Editing a minibinder against a Streptomyces peptidoglycan-binding protein

The target was a peptidoglycan-binding domain-containing protein from an unclassified Streptomyces, and the sequence used may be a single domain of it.

Target sequence: MTVIPSTSGVSAAGIEAQCSLVRASRDLGHAGMNPGTVDGIFGRNSQNAMREFQRWVNRTFGAGSVAEDGLPGPESWPYLRRFF

Starting design: PPARRRRRSELTPLIHAVARFRARVLAGGAPPELRRRVEALKDDPDADPLESAERIADLLVRNGVATEADREAYLRFQAFVFGMDLEEAYRRYQ

In silico complex, binder last:
């Protein structure tokens, strides 16, 4: 998956990104990465969780590895896929 | 990796159930007040997400927006995502 999820509608990308963030929250012990229930709509809670995930990526793999914009793009998707 | 793709393939029916469940709320199968309650439960940062999902599903079934089969599939997926083994999820929500 390399597609940026819709922020207003149900999408497969939204479901997959949310699942990855739930698993990352659990595996990394970081509650801020938890988007809540998975519904495929990449809204405020999902974007906040994604931003926390992107911050973790930059802290772990070096500053500037991904944008911290709360949206999973081509740079962030490889990191997300490690979790789901 | 191949294991990840097989896992996603095995999840396809559950992913479709999540999409159908949410589409029923969005497509106007639910009154505006019901939609607001669903969003409030989804957005509650202090609630356990699986507990919130159960409340959402129960609310939608109680209001005639979703069937019990829809609830079961939706909750199996949520439980699996939040760490329950897939076979246990099927056993719990049957």
């Amino acid at each position: 998956m390399t597609v940026i999820p819709s922020t207003s509608g149900v999408s497969a990308a939204g479901i997959e990104a949310q699942c990855s963030l739930v698993r990352a929250s659990r595996d990394l012990g970081h509650a801020g990465m938890n988007p809540g229930t998975v519904d495929g709509i990449f809204g405020r809670n999902s974007q906040n969780a994604m931003r926390e995930f992107q911050r973790w990526v930059n802290r772990t793999f070096g500053a500037g590895s991904v944008a911290e914009d709360g949206l999973p793009g081509p740079e962030s998707w490889p990191y997300l896929r490690r979790f789901f | 990796p191949p294991a990840r793709r097989r896992r996603r393939s095995e999840l396809t029916p559950l992913i479709h159930a999540v999409a159908r469940f949410r589409a029923r709320v969005l497509a106007g199968g639910a009154p505006p007040e019901l939609r607001r309650r669903v969003e409030a439960l989804k957005d509650d940062p202090d609630a356990d997400p699986l507990e919130s999902a159960e409340r959402i599903a129960d609310l939608l079934v109680r209001n005639g927006v979703a069937t019990e089969a829809d609830r079961e599939a939706y909750l199996r997926f949520q439980a699996f995502v939040f760490g329950m083994d897939l076979e246990e999820a099927y056993r719990r929500y049957q």

All structures and binding outcomes here are computational estimates, and none was measured in the lab.

The starting design was a 94-residue minibinder with four helices. Its first helix ran across the target, with R8 forming a salt bridge to target E16, L11 resting on target F84, and I15 and V18 meeting the target's own I15. Further along, binder R22 paired with target D39, as did K42 from helix 2. Helix 4 set F77, V81 and F82 against a hydrophobic patch made of target I15, C19 and V22, while its Q78 hydrogen-bonded to the backbone of target V38. Each mutant was built from, and compared with, the best design up to that point, called the working design.

1. The K42L mutation was predicted to compromise affinity for the target. In helix 2, the binder's lysine had lain against target D39 and formed a salt bridge with it. With leucine there, the complex could not be modelled with confidence. Leucine keeps a greasy stem but has no charge to offer an aspartate, so the lost pairing was a likely cause. K42 stayed.

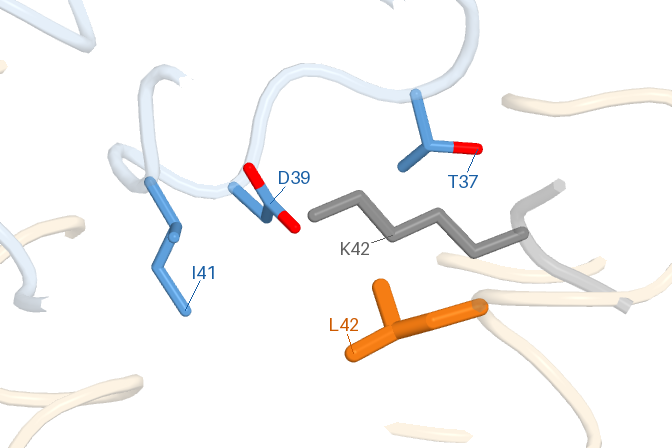
K42L beside target T37, D39 and I41, with the old side chain in gray, the new one in orange and target residues in blue. In every panel, a dashed line is a polar contact in that particular model; the description keeps to bonds found in a majority of the models.

2. For this binder, Y74W was predicted to help binding. The tyrosine in helix 4 had only grazed T37 and V38 in a target loop, whereas tryptophan settled against T37 and D39. Binder P49 also gained a backbone hydrogen bond to target T37, while binder R4 stopped leaning on target R81. The tryptophan ring seemed to sit more snugly on this loop, and the mutant became the working design.

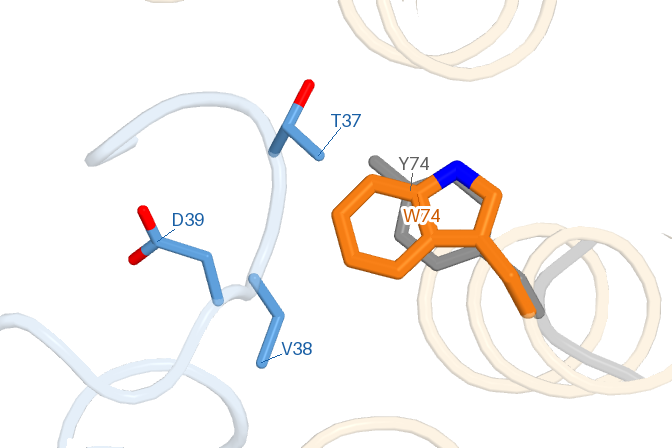
Y74W with target T37, V38 and D39.

3. Predicted consequence of R22L+R37E: strengthened binding. Leucine at position 22 of helix 1 kept the arginine's packing against target V10 and D39 but gave up the salt bridge to D39. Position 37, in helix 2, made no lasting contact as either residue. Elsewhere, binder I15 spread onto target A12 and E16, while binder V18 lost touch with target D39 and binder F77 with target V38. Neither edit could be credited alone, but this salt bridge appeared dispensable, perhaps because the binder still had K42 to pair with D39. Both edits were carried forward.

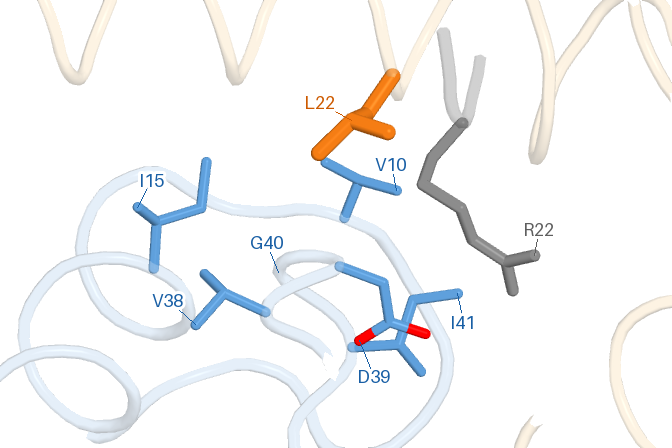
R22L among target V10, I15, V38, D39, G40 and I41.

4. The R8F+F80M mutation was predicted to compromise affinity severely, and it left no reliable model of the complex. Binder R8 had made a salt bridge with target E16 and a hydrogen bond to the backbone of target F84, neither of which a phenylalanine side chain can supply. Binder F80, in helix 4, had packed against F84 and bonded through its backbone to target R23. Methionine could in principle keep that bond, but it lacks the flat ring. Either edit might have done the damage, and both were dropped.

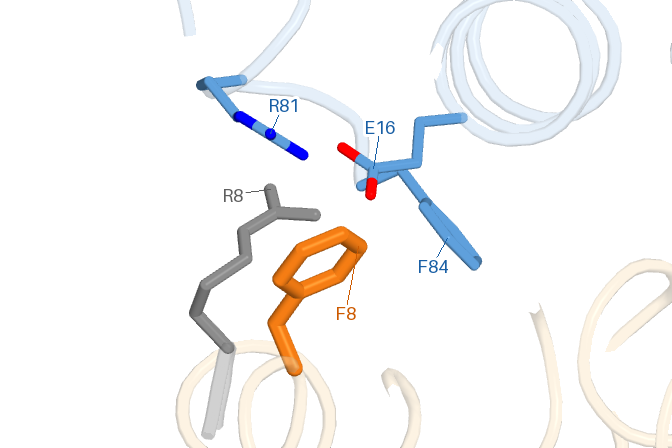
R8F with target E16, R81 and F84.

5. For this binder, R8M+P49Q was predicted to hinder binding greatly. Again no dependable arrangement of the two proteins emerged. Methionine resembles arginine in reach but cannot pair with target E16. In helix 3, binder P49 had sat against target G36 and made a backbone hydrogen bond to target T37, a close approach that a longer, more flexible glutamine may have disturbed. The two effects could not be separated, and the working design was unchanged.

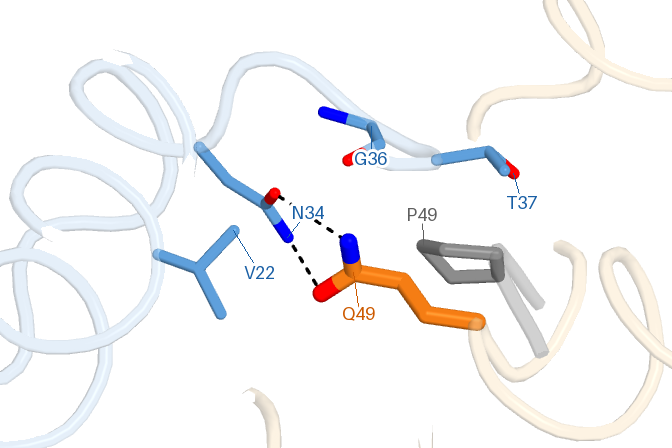
P49Q near target V22, N34, G36 and T37.

6. Predicted consequence of W74T: sharply weakened binding. In the working design, the tryptophan covered target T37 and hydrogen-bonded to the backbone of target V38. The threonine mutant could not be placed confidently on the target. A short, branched side chain probably could not span the gap from helix 4 to that loop, so the tryptophan was retained.

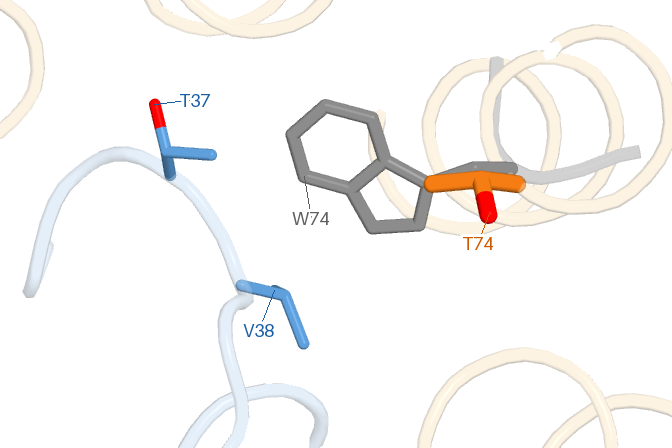
W74T with target T37 and V38.

7. The L22S mutation was predicted to boost affinity for the target. Leucine had packed against target V10 and D39. Serine still touched V10 and added a hydrogen bond to the backbone of D39, although binder W74 lost its bond to the backbone of target V38. Exposed loop backbone offers polar groups that leucine cannot satisfy, and a small hydroxyl-bearing side chain seemed a better match. S22 joined the working design.

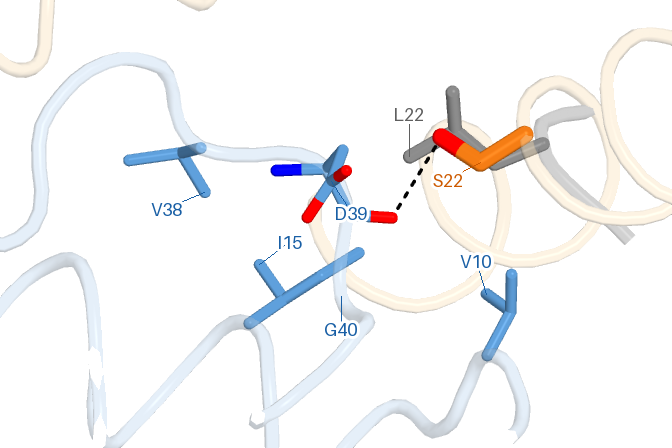
L22S among target V10, I15, V38, D39 and G40.

8. For this binder, S22Q was predicted to hinder binding. Glutamine packed against target V10 and D39, much as leucine had, and the hydrogen bond to the D39 backbone disappeared. Binder K42 gained some packing on D39, which did not make up the difference. Being polar was apparently not enough at position 22, where the bonding group also had to sit at the right distance. Serine was kept.

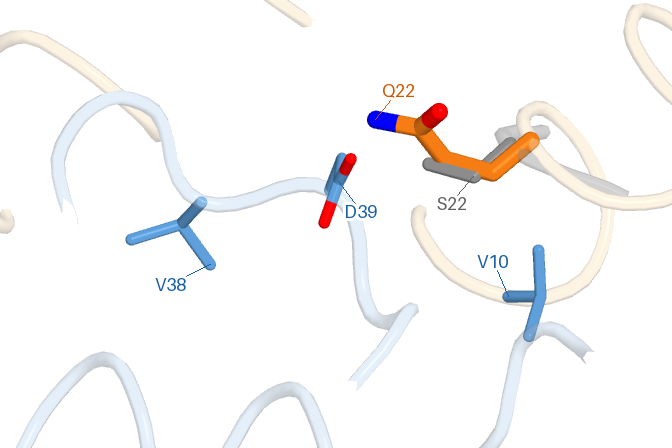
S22Q with target V10, V38 and D39.

9. Predicted consequence of L26K+Q78N: weakened binding. Binder L26, in helix 1, had only brushed target D39 and I41, and lysine instead reached the backbone of target S8 with a hydrogen bond. The shorter N78 preserved both the packing and the backbone hydrogen bond that Q78 had made with target V38. Binder W74 even regained its bond to V38, but binder F80 came off target F84. That lost aromatic contact may have outweighed the new hydrogen bonds, though the contacts did not reveal which edit was responsible. Neither was adopted.

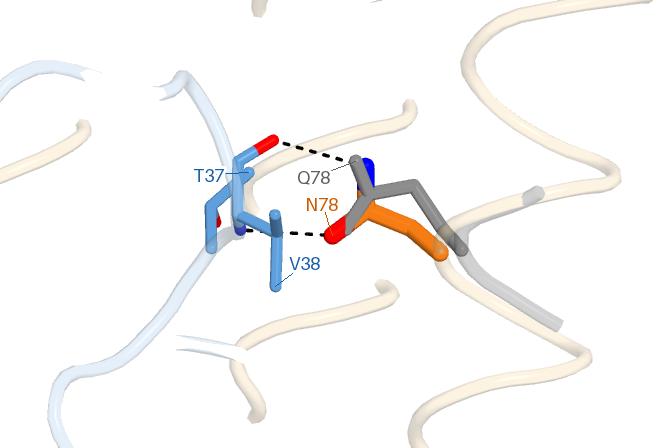
Q78N with target T37 and V38.

10. The R5L mutation was predicted to spare affinity for the target, leaving it about the same. Position 5 lay in the loop ahead of the binder's first helix, and neither arginine nor leucine held a persistent contact there. That probably explained why swapping a charged side chain for a hydrophobic one mattered so little. The working design kept R5.

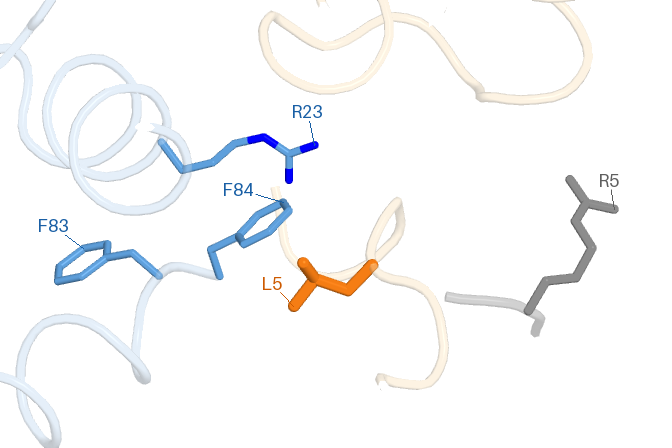
R5L, with the old binder laid onto the new pose, shown with target R23, F83 and F84.

11. For this binder, Q78R was predicted to hinder binding severely. The glutamine had fitted against target V38 and hydrogen-bonded to its backbone, and with arginine there was no trustworthy model of the complex. Arginine can donate hydrogen bonds too, but it is longer and charged, and may not have fitted where a neutral amide did. Asparagine had at least preserved these local contacts. Q78 stayed.

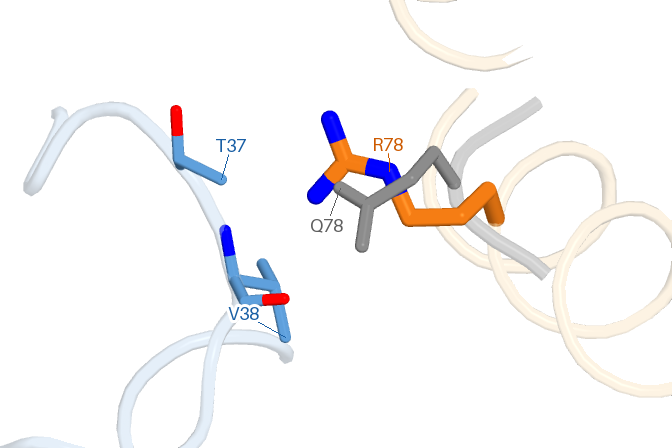
Q78R with target T37 and V38.

12. Predicted consequence of I15N+A19M: greatly weakened binding. Both edits lay in helix 1. Binder I15 had covered target A12, I15 and E16, whereas asparagine touched only target I15. Binder A19 had hardly reached target V10 and I15, and methionine packed against both, as well as A12. The binder gained a few contacts with target D39 and N45, but helix 4 suffered: F77 left target I15, and F80 lost both target F84 and its backbone bond to target R23. A polar residue on a hydrophobic patch, extra bulk beside it, or both may have shifted the binder. The pair was discarded.

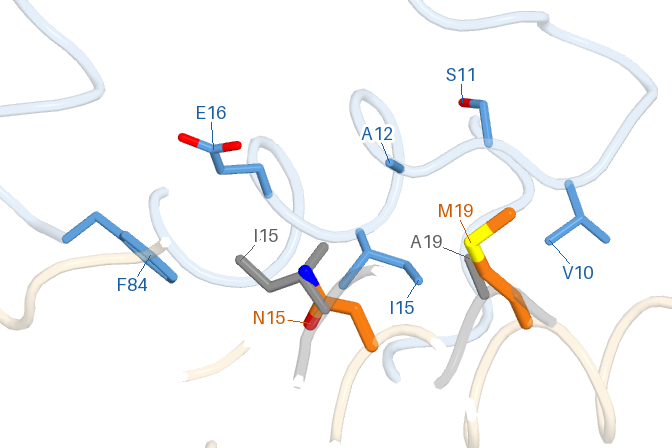
I15N+A19M with target V10, S11, A12, I15, E16 and F84.

13. The R8D mutation was predicted to compromise affinity for the target. Aspartate made no stable contact, so the salt bridge to target E16 and the hydrogen bond to the target F84 backbone both went, and nearby binder L11 slipped off F84. The arginine had been close to the like charge of target R81, but reversing the charge produced no pairing there. As a lone edit, this one suggested that R8 was worth keeping despite that neighbor, and it was kept.

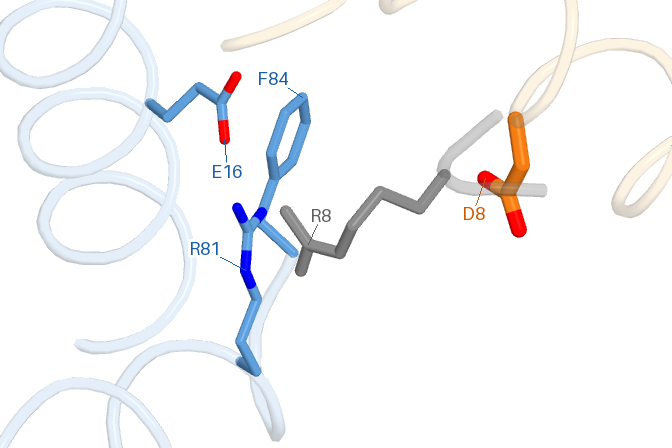
R8D with target E16, R81 and F84.

14. For this binder, R8L+L11M was predicted to hinder binding. Leucine at position 8 packed against target E16 and F84, but without the arginine's salt bridge or hydrogen bond. One helical turn away, methionine failed to keep the contact that L11 had made with target F84. The blame could not be divided, although the result fitted the idea that position 8 needed polar bonds as well as bulk. Neither edit was carried forward.

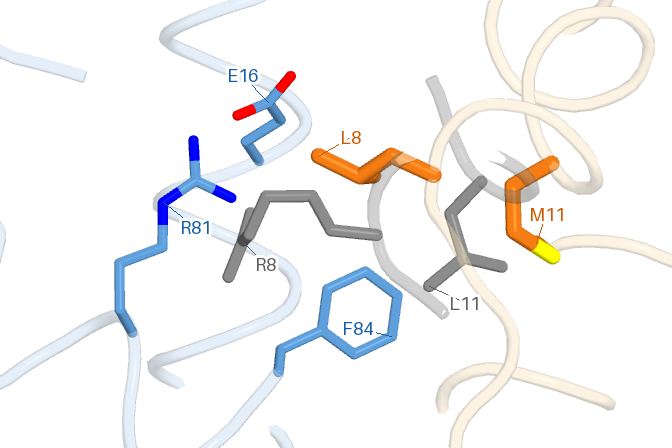
R8L+L11M with target E16, R81 and F84.

15. Predicted consequence of V18I: strengthened binding. Valine and isoleucine at this helix 1 position both packed against target I15, so no new partner accounted for the gain. Isoleucine keeps the branched shape and adds one carbon, which may have filled the hydrophobic contact more completely. I18 entered the working design.

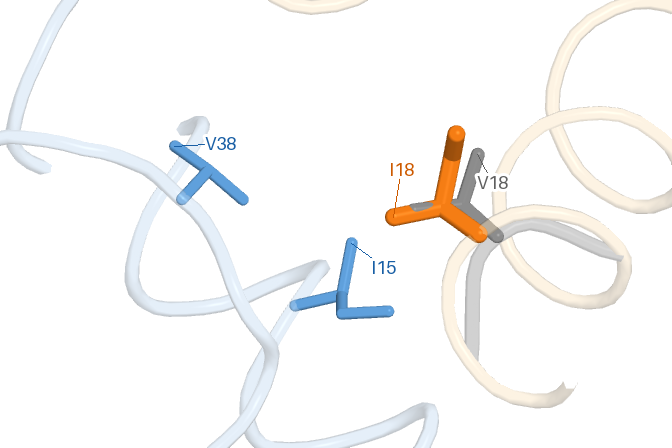
V18I with target I15 and V38.

16. The W74F mutation was predicted to boost affinity for the target. Phenylalanine packed against target T37 just as tryptophan had, and the contacts alone did not explain the improvement. By this stage the tryptophan was no longer hydrogen-bonding to target V38, so a compact ring without a polar group may have been the tidier fit. F74 was kept.

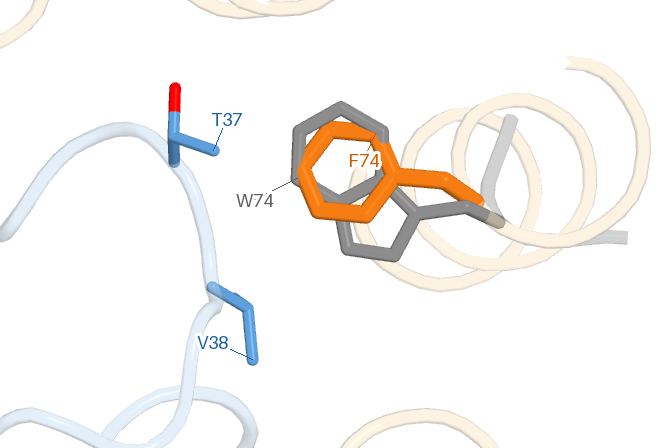
W74F with target T37 and V38.

That mutant was the best design overall. It differed from the start by V18I+R22S+R37E+Y74F, had a confidently modelled interface, and was predicted to bind far better than the starting design.

Final design: PPARRRRRSELTPLIHAIARFSARVLAGGAPPELRREVEALKDDPDADPLESAERIADLLVRNGVATEADREAFLRFQAFVFGMDLEEAYRRYQ

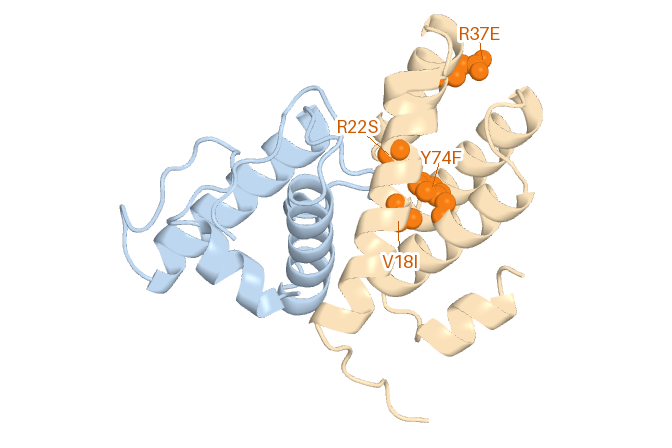
The whole final complex, with the target in pale blue, the binder in pale orange and the side chains that differ from the start as orange spheres.

For this target, the predictions favored hydrophobic cover for its I15, C19, V22 and F84. The binder supplied this with L11, I15 and I18 from helix 1, and F77, F80, V81 and F82 from helix 4, where the backbone of F80 and V81 also bonded to target R23. Along the target loop from T37 to D39, the preferences were specific: an aromatic ring at binder position 74, with phenylalanine the best tried, a glutamine at 78 for the V38 backbone, and a small serine at 22 for the D39 backbone. Two positive charges were worth preserving, binder R8 for target E16 and binder K42 for target D39, whereas the starting salt bridge from position 22 could go.

The predictions argued against removing either of those two charges, shrinking position 74 to threonine, putting arginine at 78, or lengthening the serine at 22 to glutamine. They also disfavored a polar residue at binder position 15 combined with extra bulk at 19, and new contacts did not pay off in the mutants whose F80 came away from target F84.